User: How can an antibody grip a surface that mixes acidic and basic side chains with exposed greasy ones? My target is a Staphylococcus YpoC-like domain-containing protein.

Target: MPYVQKRKLKSKEAHALLDQYWSAIEQFFKQCNHIEEKALSNLSEDTLDTLPVVPMNFKERYDYILQRKYHFMGFKQMQTMKNELIKMNAAYLIRTKHQQKRS

Starting Fv: VH: QVQLQQSGPRLVRPSQTLSLTCAISGDSVTSTSAAWSWIRQSPSRGLEWLGRTAYMDTFFNYYAVSVKSRITVNPDTSRNQFTLQLNSVTPEDTALYYCAREALYLGRYTEIDYWGQGTLVTVSS VL: QSALTQPASVSGSPGQSITISCTGTSSNVRIIEYVSWYQQHPDKAPKVLLYDVSKRASGVSSRFSGSKSGNTASLTISGLQAEDQADYHCSSYYRSSRLVFGGGTKLTVL

Advisor: It has to cover nonpolar groups without stranding charges away from water. Every structure and outcome here is computed, with nothing measured in a lab. Numbering runs sequentially along each chain, not by an antibody scheme, and each round is compared with the working design, the best so far.

User: Does light S97N make the antibody stickier?

Advisor: No, it is predicted to be about equally sticky. Serine grazes target M56 and N57, while asparagine hydrogen-bonds to the N57 backbone, to no evident benefit.

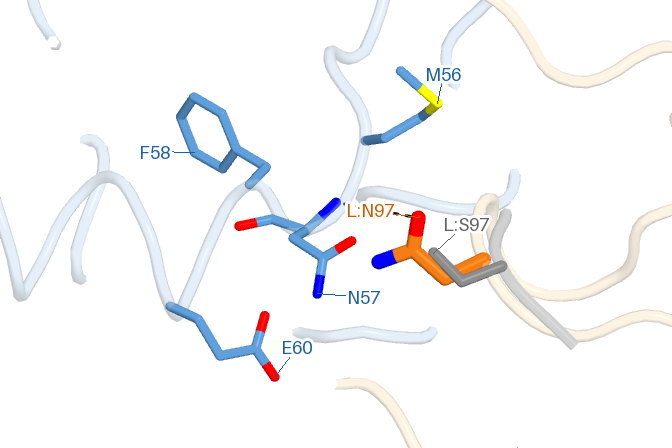
Light S97N near target M56 and N57, with the old side chain gray, the new orange and the target blue. The close-ups each come from a single predicted structure, whose polar contacts are dashed; the text goes by what most predictions agree on, which may be fewer bonds.

User: Would heavy D57Q with light S96K compromise the hold?

Advisor: Unlikely; the predicted hold stays about the same. Glutamine still rests against target K76 but loses the hydrogen bond to T80. Lysine trades bonds to target D49 for one to the L51 backbone.

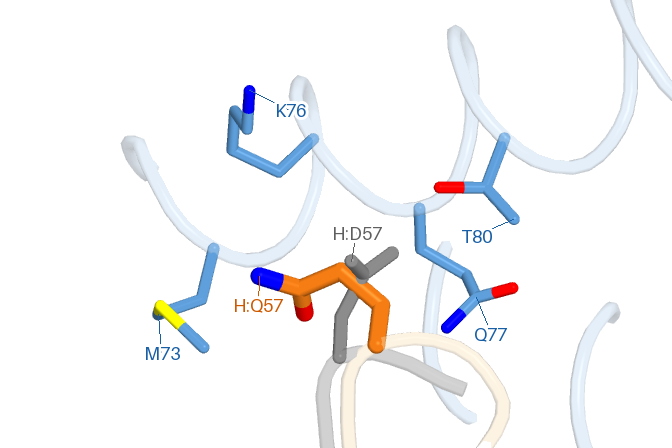
Heavy D57Q near target K76 and T80.

User: Classify light R98N as affinity-enhancing, affinity-reducing or neutral.

Advisor: Neutral, as modelled. A salt bridge from CDR-L3 to target E45 disappears, suggesting that it contributes little.

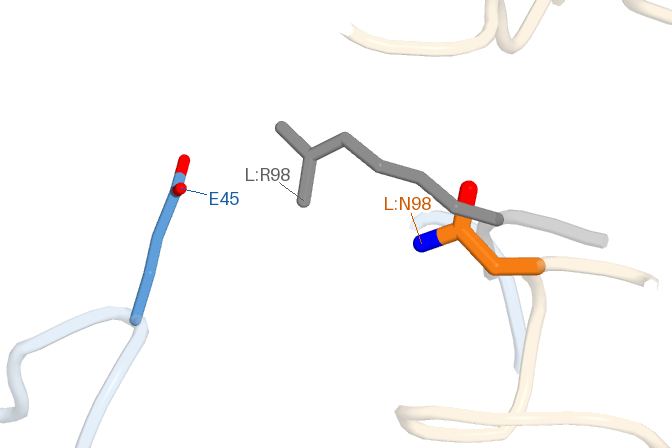
Light R98N near target E45.

User: Is heavy D57N worse at binding than the working design?

Advisor: No, it is computed to be equivalent. Asparagine stays against target K76 and hydrogen-bonds to its backbone instead of to T80, so the negative charge seems optional.

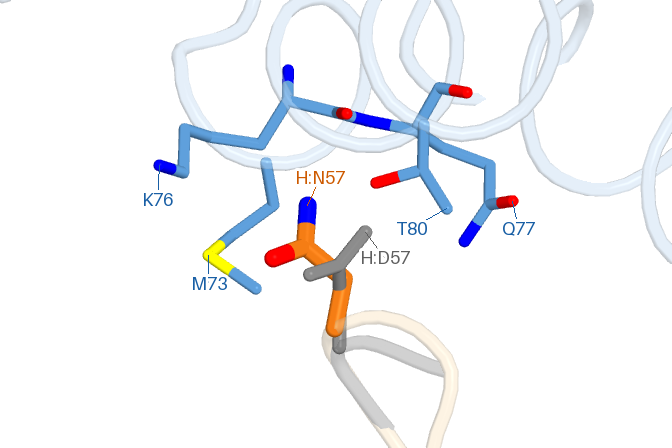
Heavy D57N near target K76 and T80.

User: Before I order light E33T with light R95I, do they hurt binding?

Advisor: Yes, predicted binding suffers greatly. Light E33 forms a salt bridge with target R95, and light R95 with target D46 and D49. Neither replacement is charged, but the variant cannot be placed reliably, so the cause is uncertain.

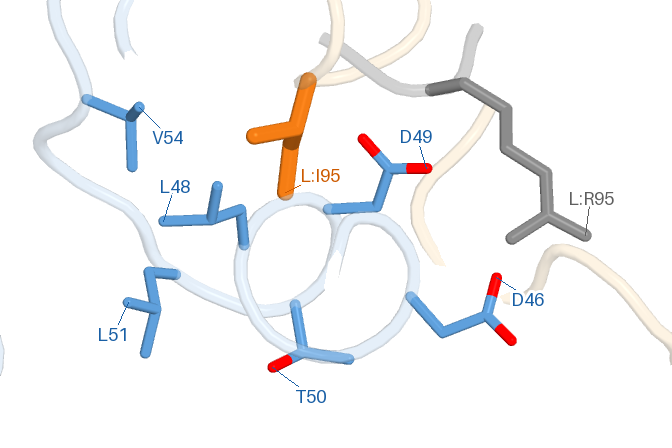
Light R95I, laid onto the earlier pose, near target D46 and D49.

User: I'm worried heavy M56G might wreck binding. Should I be?

Advisor: Yes, binding is predicted to worsen sharply. This CDR-H2 methionine lies against target R61, and its backbone bonds to Q77. With glycine, no dependable binding arrangement emerges, perhaps because packing is lost or the loop loosens.

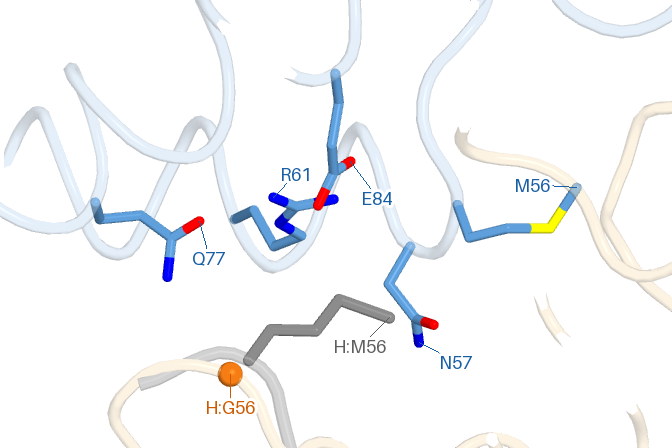
Heavy M56G, laid onto the earlier pose, near target R61 and Q77.

User: Do heavy T58Y and F60Y make it stickier?

Advisor: No, it is predicted to be far less sticky. The threonine touches target Y64, and the phenylalanine nestles among target N57, E60, R61, Y64 and Q77. Added bulk may crowd this patch, though the variant's placement is too uncertain to tell.

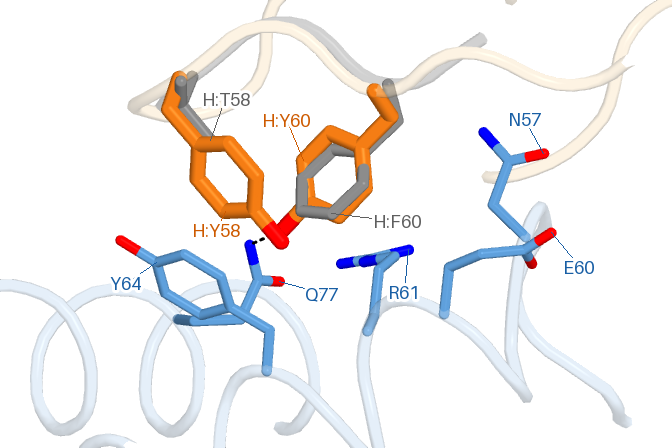
Heavy T58Y and F60Y near target R61, Y64 and Q77.

User: Would heavy Y109P compromise the hold?

Advisor: Unlikely; the modelled hold tightens greatly, and this variant replaces the start as the working design. Both residues touch target M56, but with proline, heavy R52 also contacts it and heavy G107 forms a backbone-to-backbone hydrogen bond with it. Proline restricts the backbone and may shape CDR-H3 to fit around that methionine.

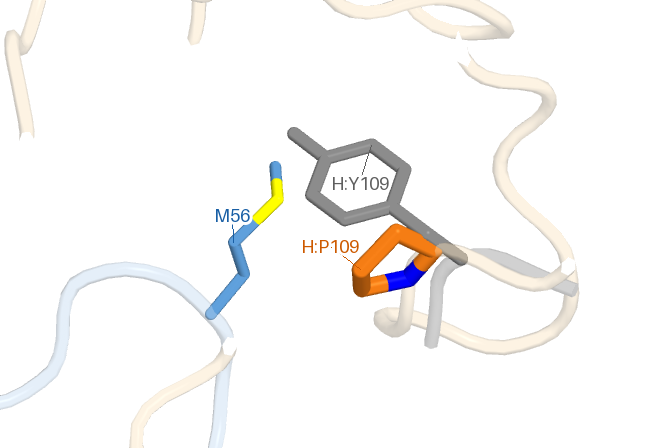
Heavy Y109P near target M56.

User: How would you classify heavy T30S with light Y94L?

Advisor: Affinity-enhancing in the prediction, so both carry forward. Heavy position 30 makes no lasting contact either way, and leucine, like tyrosine, leans on target D49. Elsewhere, hydrogen bonds to target N57 and P52 appear while some M56 contacts go. Neither mutation can be credited alone.

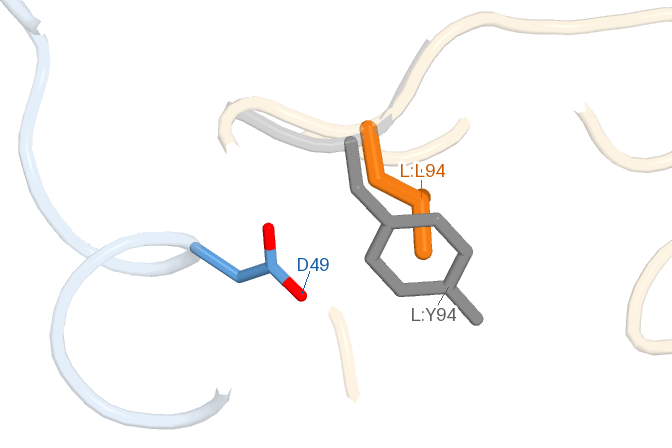
Light Y94L near target D49.

User: Is heavy L104V with light L99W worse than the working design?

Advisor: No, it is predicted to bind better, and both are kept. Valine preserves leucine's contact with target M56, which heavy A35 and R52 now touch too. Light position 99 has no persistent contact before or after. The smaller valine may let neighbours close in, or tryptophan may act indirectly.

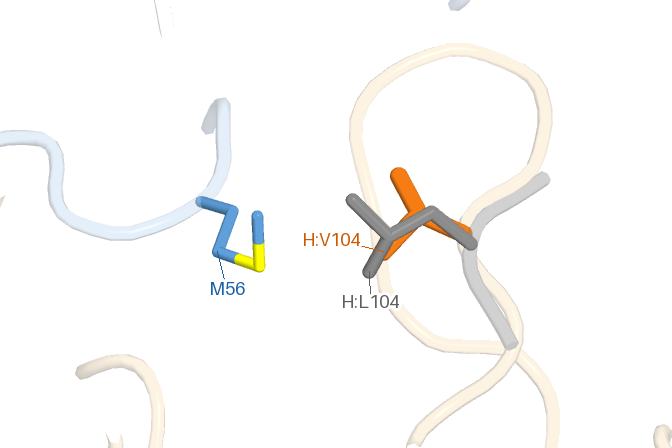
Heavy L104V near target M56.

User: Before light N28T goes on the order sheet, does it hurt binding?

Advisor: No, it is expected to be essentially neutral. CDR-L1 loses a hydrogen bond to the target D49 backbone, apparently a dispensable one.

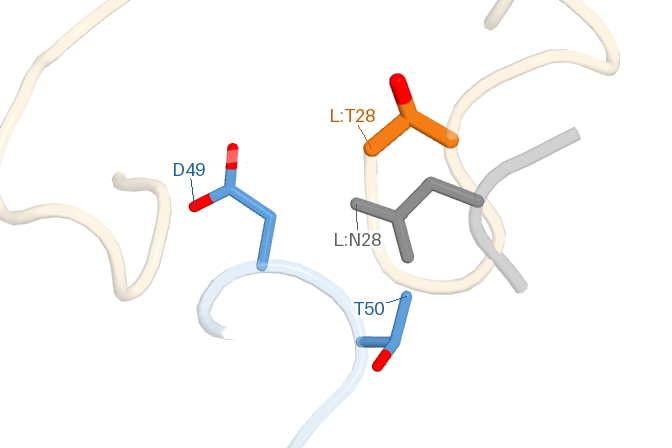
Light N28T near target D49 and T50.

User: Should I worry about light Y34D with light R95E?

Advisor: No, they seem to leave predicted binding alone. The tyrosine only brushes the target, and aspartate makes no stable contact. Glutamate loses several of arginine's contacts but keeps the backbone bond to target D49 and the packing against V54, which may matter more than charge.

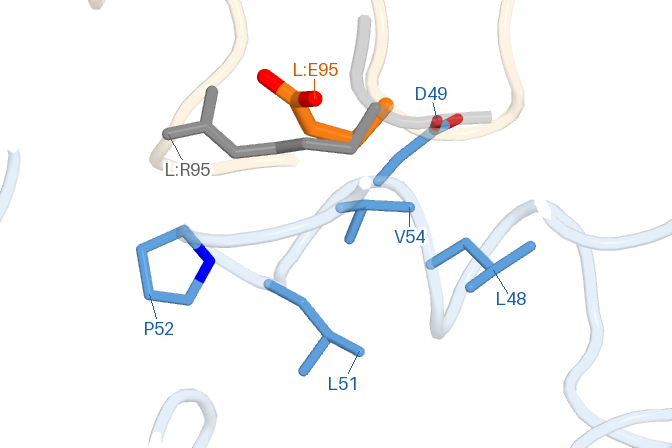
Light R95E near target D49, P52 and V54.

User: Does heavy F60Y with light E33I make it stickier?

Advisor: No, it is computed to be far less sticky. Tyrosine keeps the ring's contacts and adds a hydrogen bond to target Q77, so its contacts do not explain the drop. Isoleucine loses a backbone bond to target R95, and nearby light R30 slips off target L51 and P52. Either mutation could be responsible.

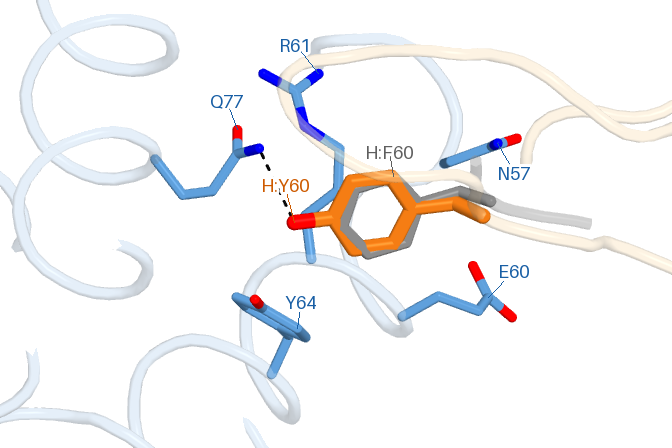
Heavy F60Y near target R61, Y64 and Q77.

User: Would heavy F60Q with light R30S compromise the hold?

Advisor: Yes, the predicted hold weakens greatly. Glutamine still meets target R61 and Y64 but leaves E60 and Q77. Serine bonds to the target D49 backbone, giving up arginine's spread across target T50, L51 and P52 and its bond to Y92. Lost packing at either site could account for this.

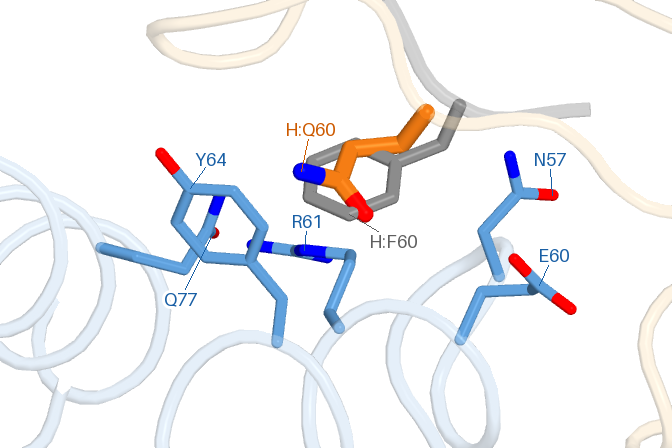
Heavy F60Q near target N57, R61 and Y64.

User: Classify heavy L106T for me.

Advisor: Neutral for predicted affinity. Leucine touches target K87, and threonine touches both K87 and M88, so this CDR-H3 position seems to tolerate a smaller, polar residue.

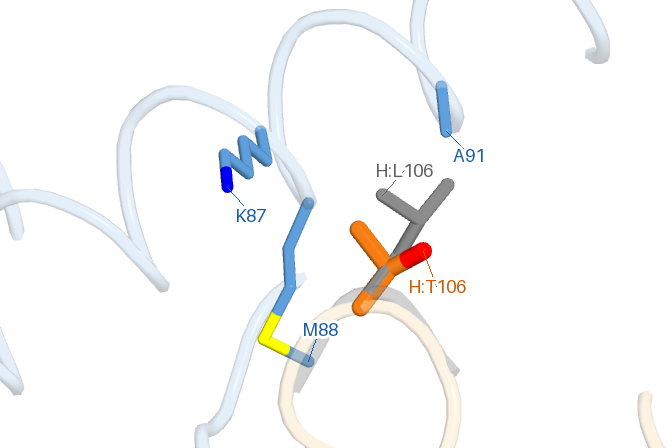
Heavy L106T near target K87 and M88.

User: Is heavy P109I with light R30A worse at binding?

Advisor: Yes, it is modelled as worse. Isoleucine still touches target M56, but heavy A35 and R52 no longer do. Alanine loses arginine's contacts and only skims target D49. A changed loop shape, the shortened side chain or both may be at fault.

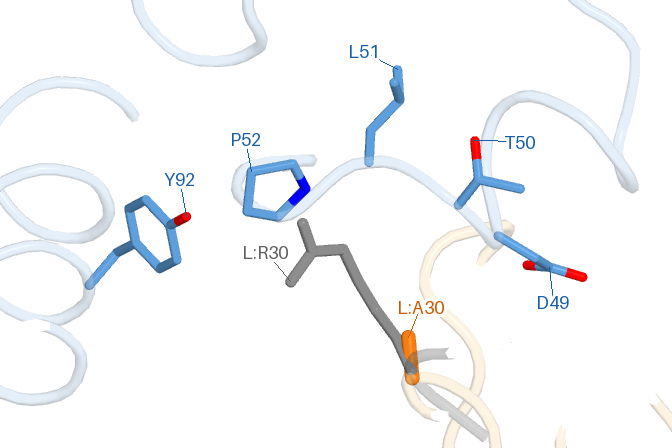
Light R30A near target D49, T50, P52 and Y92.

User: Before I order heavy M56R with heavy E111S, do they hurt binding?

Advisor: No, the prediction is essentially neutral. Arginine keeps methionine's packing against target R61 and its backbone bond to Q77, while a new salt bridge to target E84 may offset repulsion from R61. Heavy position 111 makes no lasting contact either way.

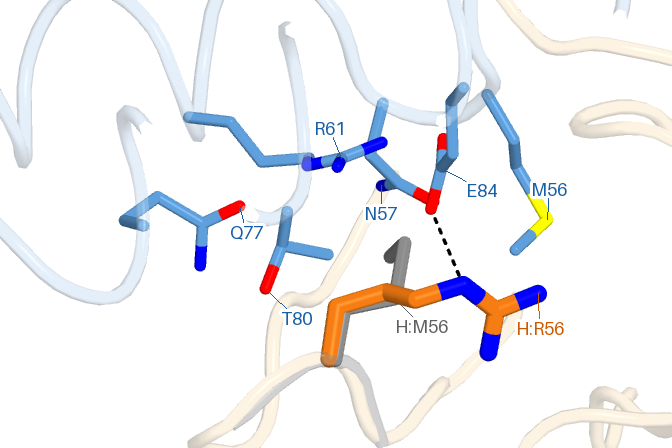
Heavy M56R near target R61, Q77 and E84.

User: Which design comes out best?

Advisor: The one carrying heavy T30S, L104V and Y109P with light Y94L and L99W. It is predicted to bind far better than the start, with a confidently modelled interface.

Final Fv: VH: QVQLQQSGPRLVRPSQTLSLTCAISGDSVSSTSAAWSWIRQSPSRGLEWLGRTAYMDTFFNYYAVSVKSRITVNPDTSRNQFTLQLNSVTPEDTALYYCAREAVYLGRPTEIDYWGQGTLVTVSS VL: QSALTQPASVSGSPGQSITISCTGTSSNVRIIEYVSWYQQHPDKAPKVLLYDVSKRASGVSSRFSGSKSGNTASLTISGLQAEDQADYHCSSYLRSSRWVFGGGTKLTVL

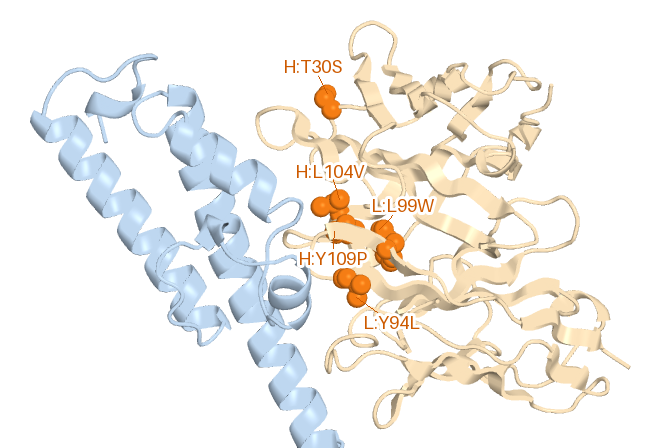
The final complex, with the target pale blue, the antibody pale orange and the mutated side chains as orange spheres.

User: What does this target want from a binder?

Advisor: The predictions favor close packing around target M56, with proline at heavy 109 as the clearest gain and heavy A35, R52 and V104 alongside it. They also favor a long side chain, methionine or arginine, at heavy 56 against target R61. CDR-L3 meets target D49, though its salt bridges appear negotiable.

On the evidence of paired mutations only, they favor keeping phenylalanine at heavy 60 by target R61 and Y64, arginine at light 30 across target T50 to P52, and glutamate at light 33 by target R95. They argue against glycine at heavy 56, against tyrosines at heavy 58 and 60 together, and against counting on an extra hydrogen bond alone to improve a design.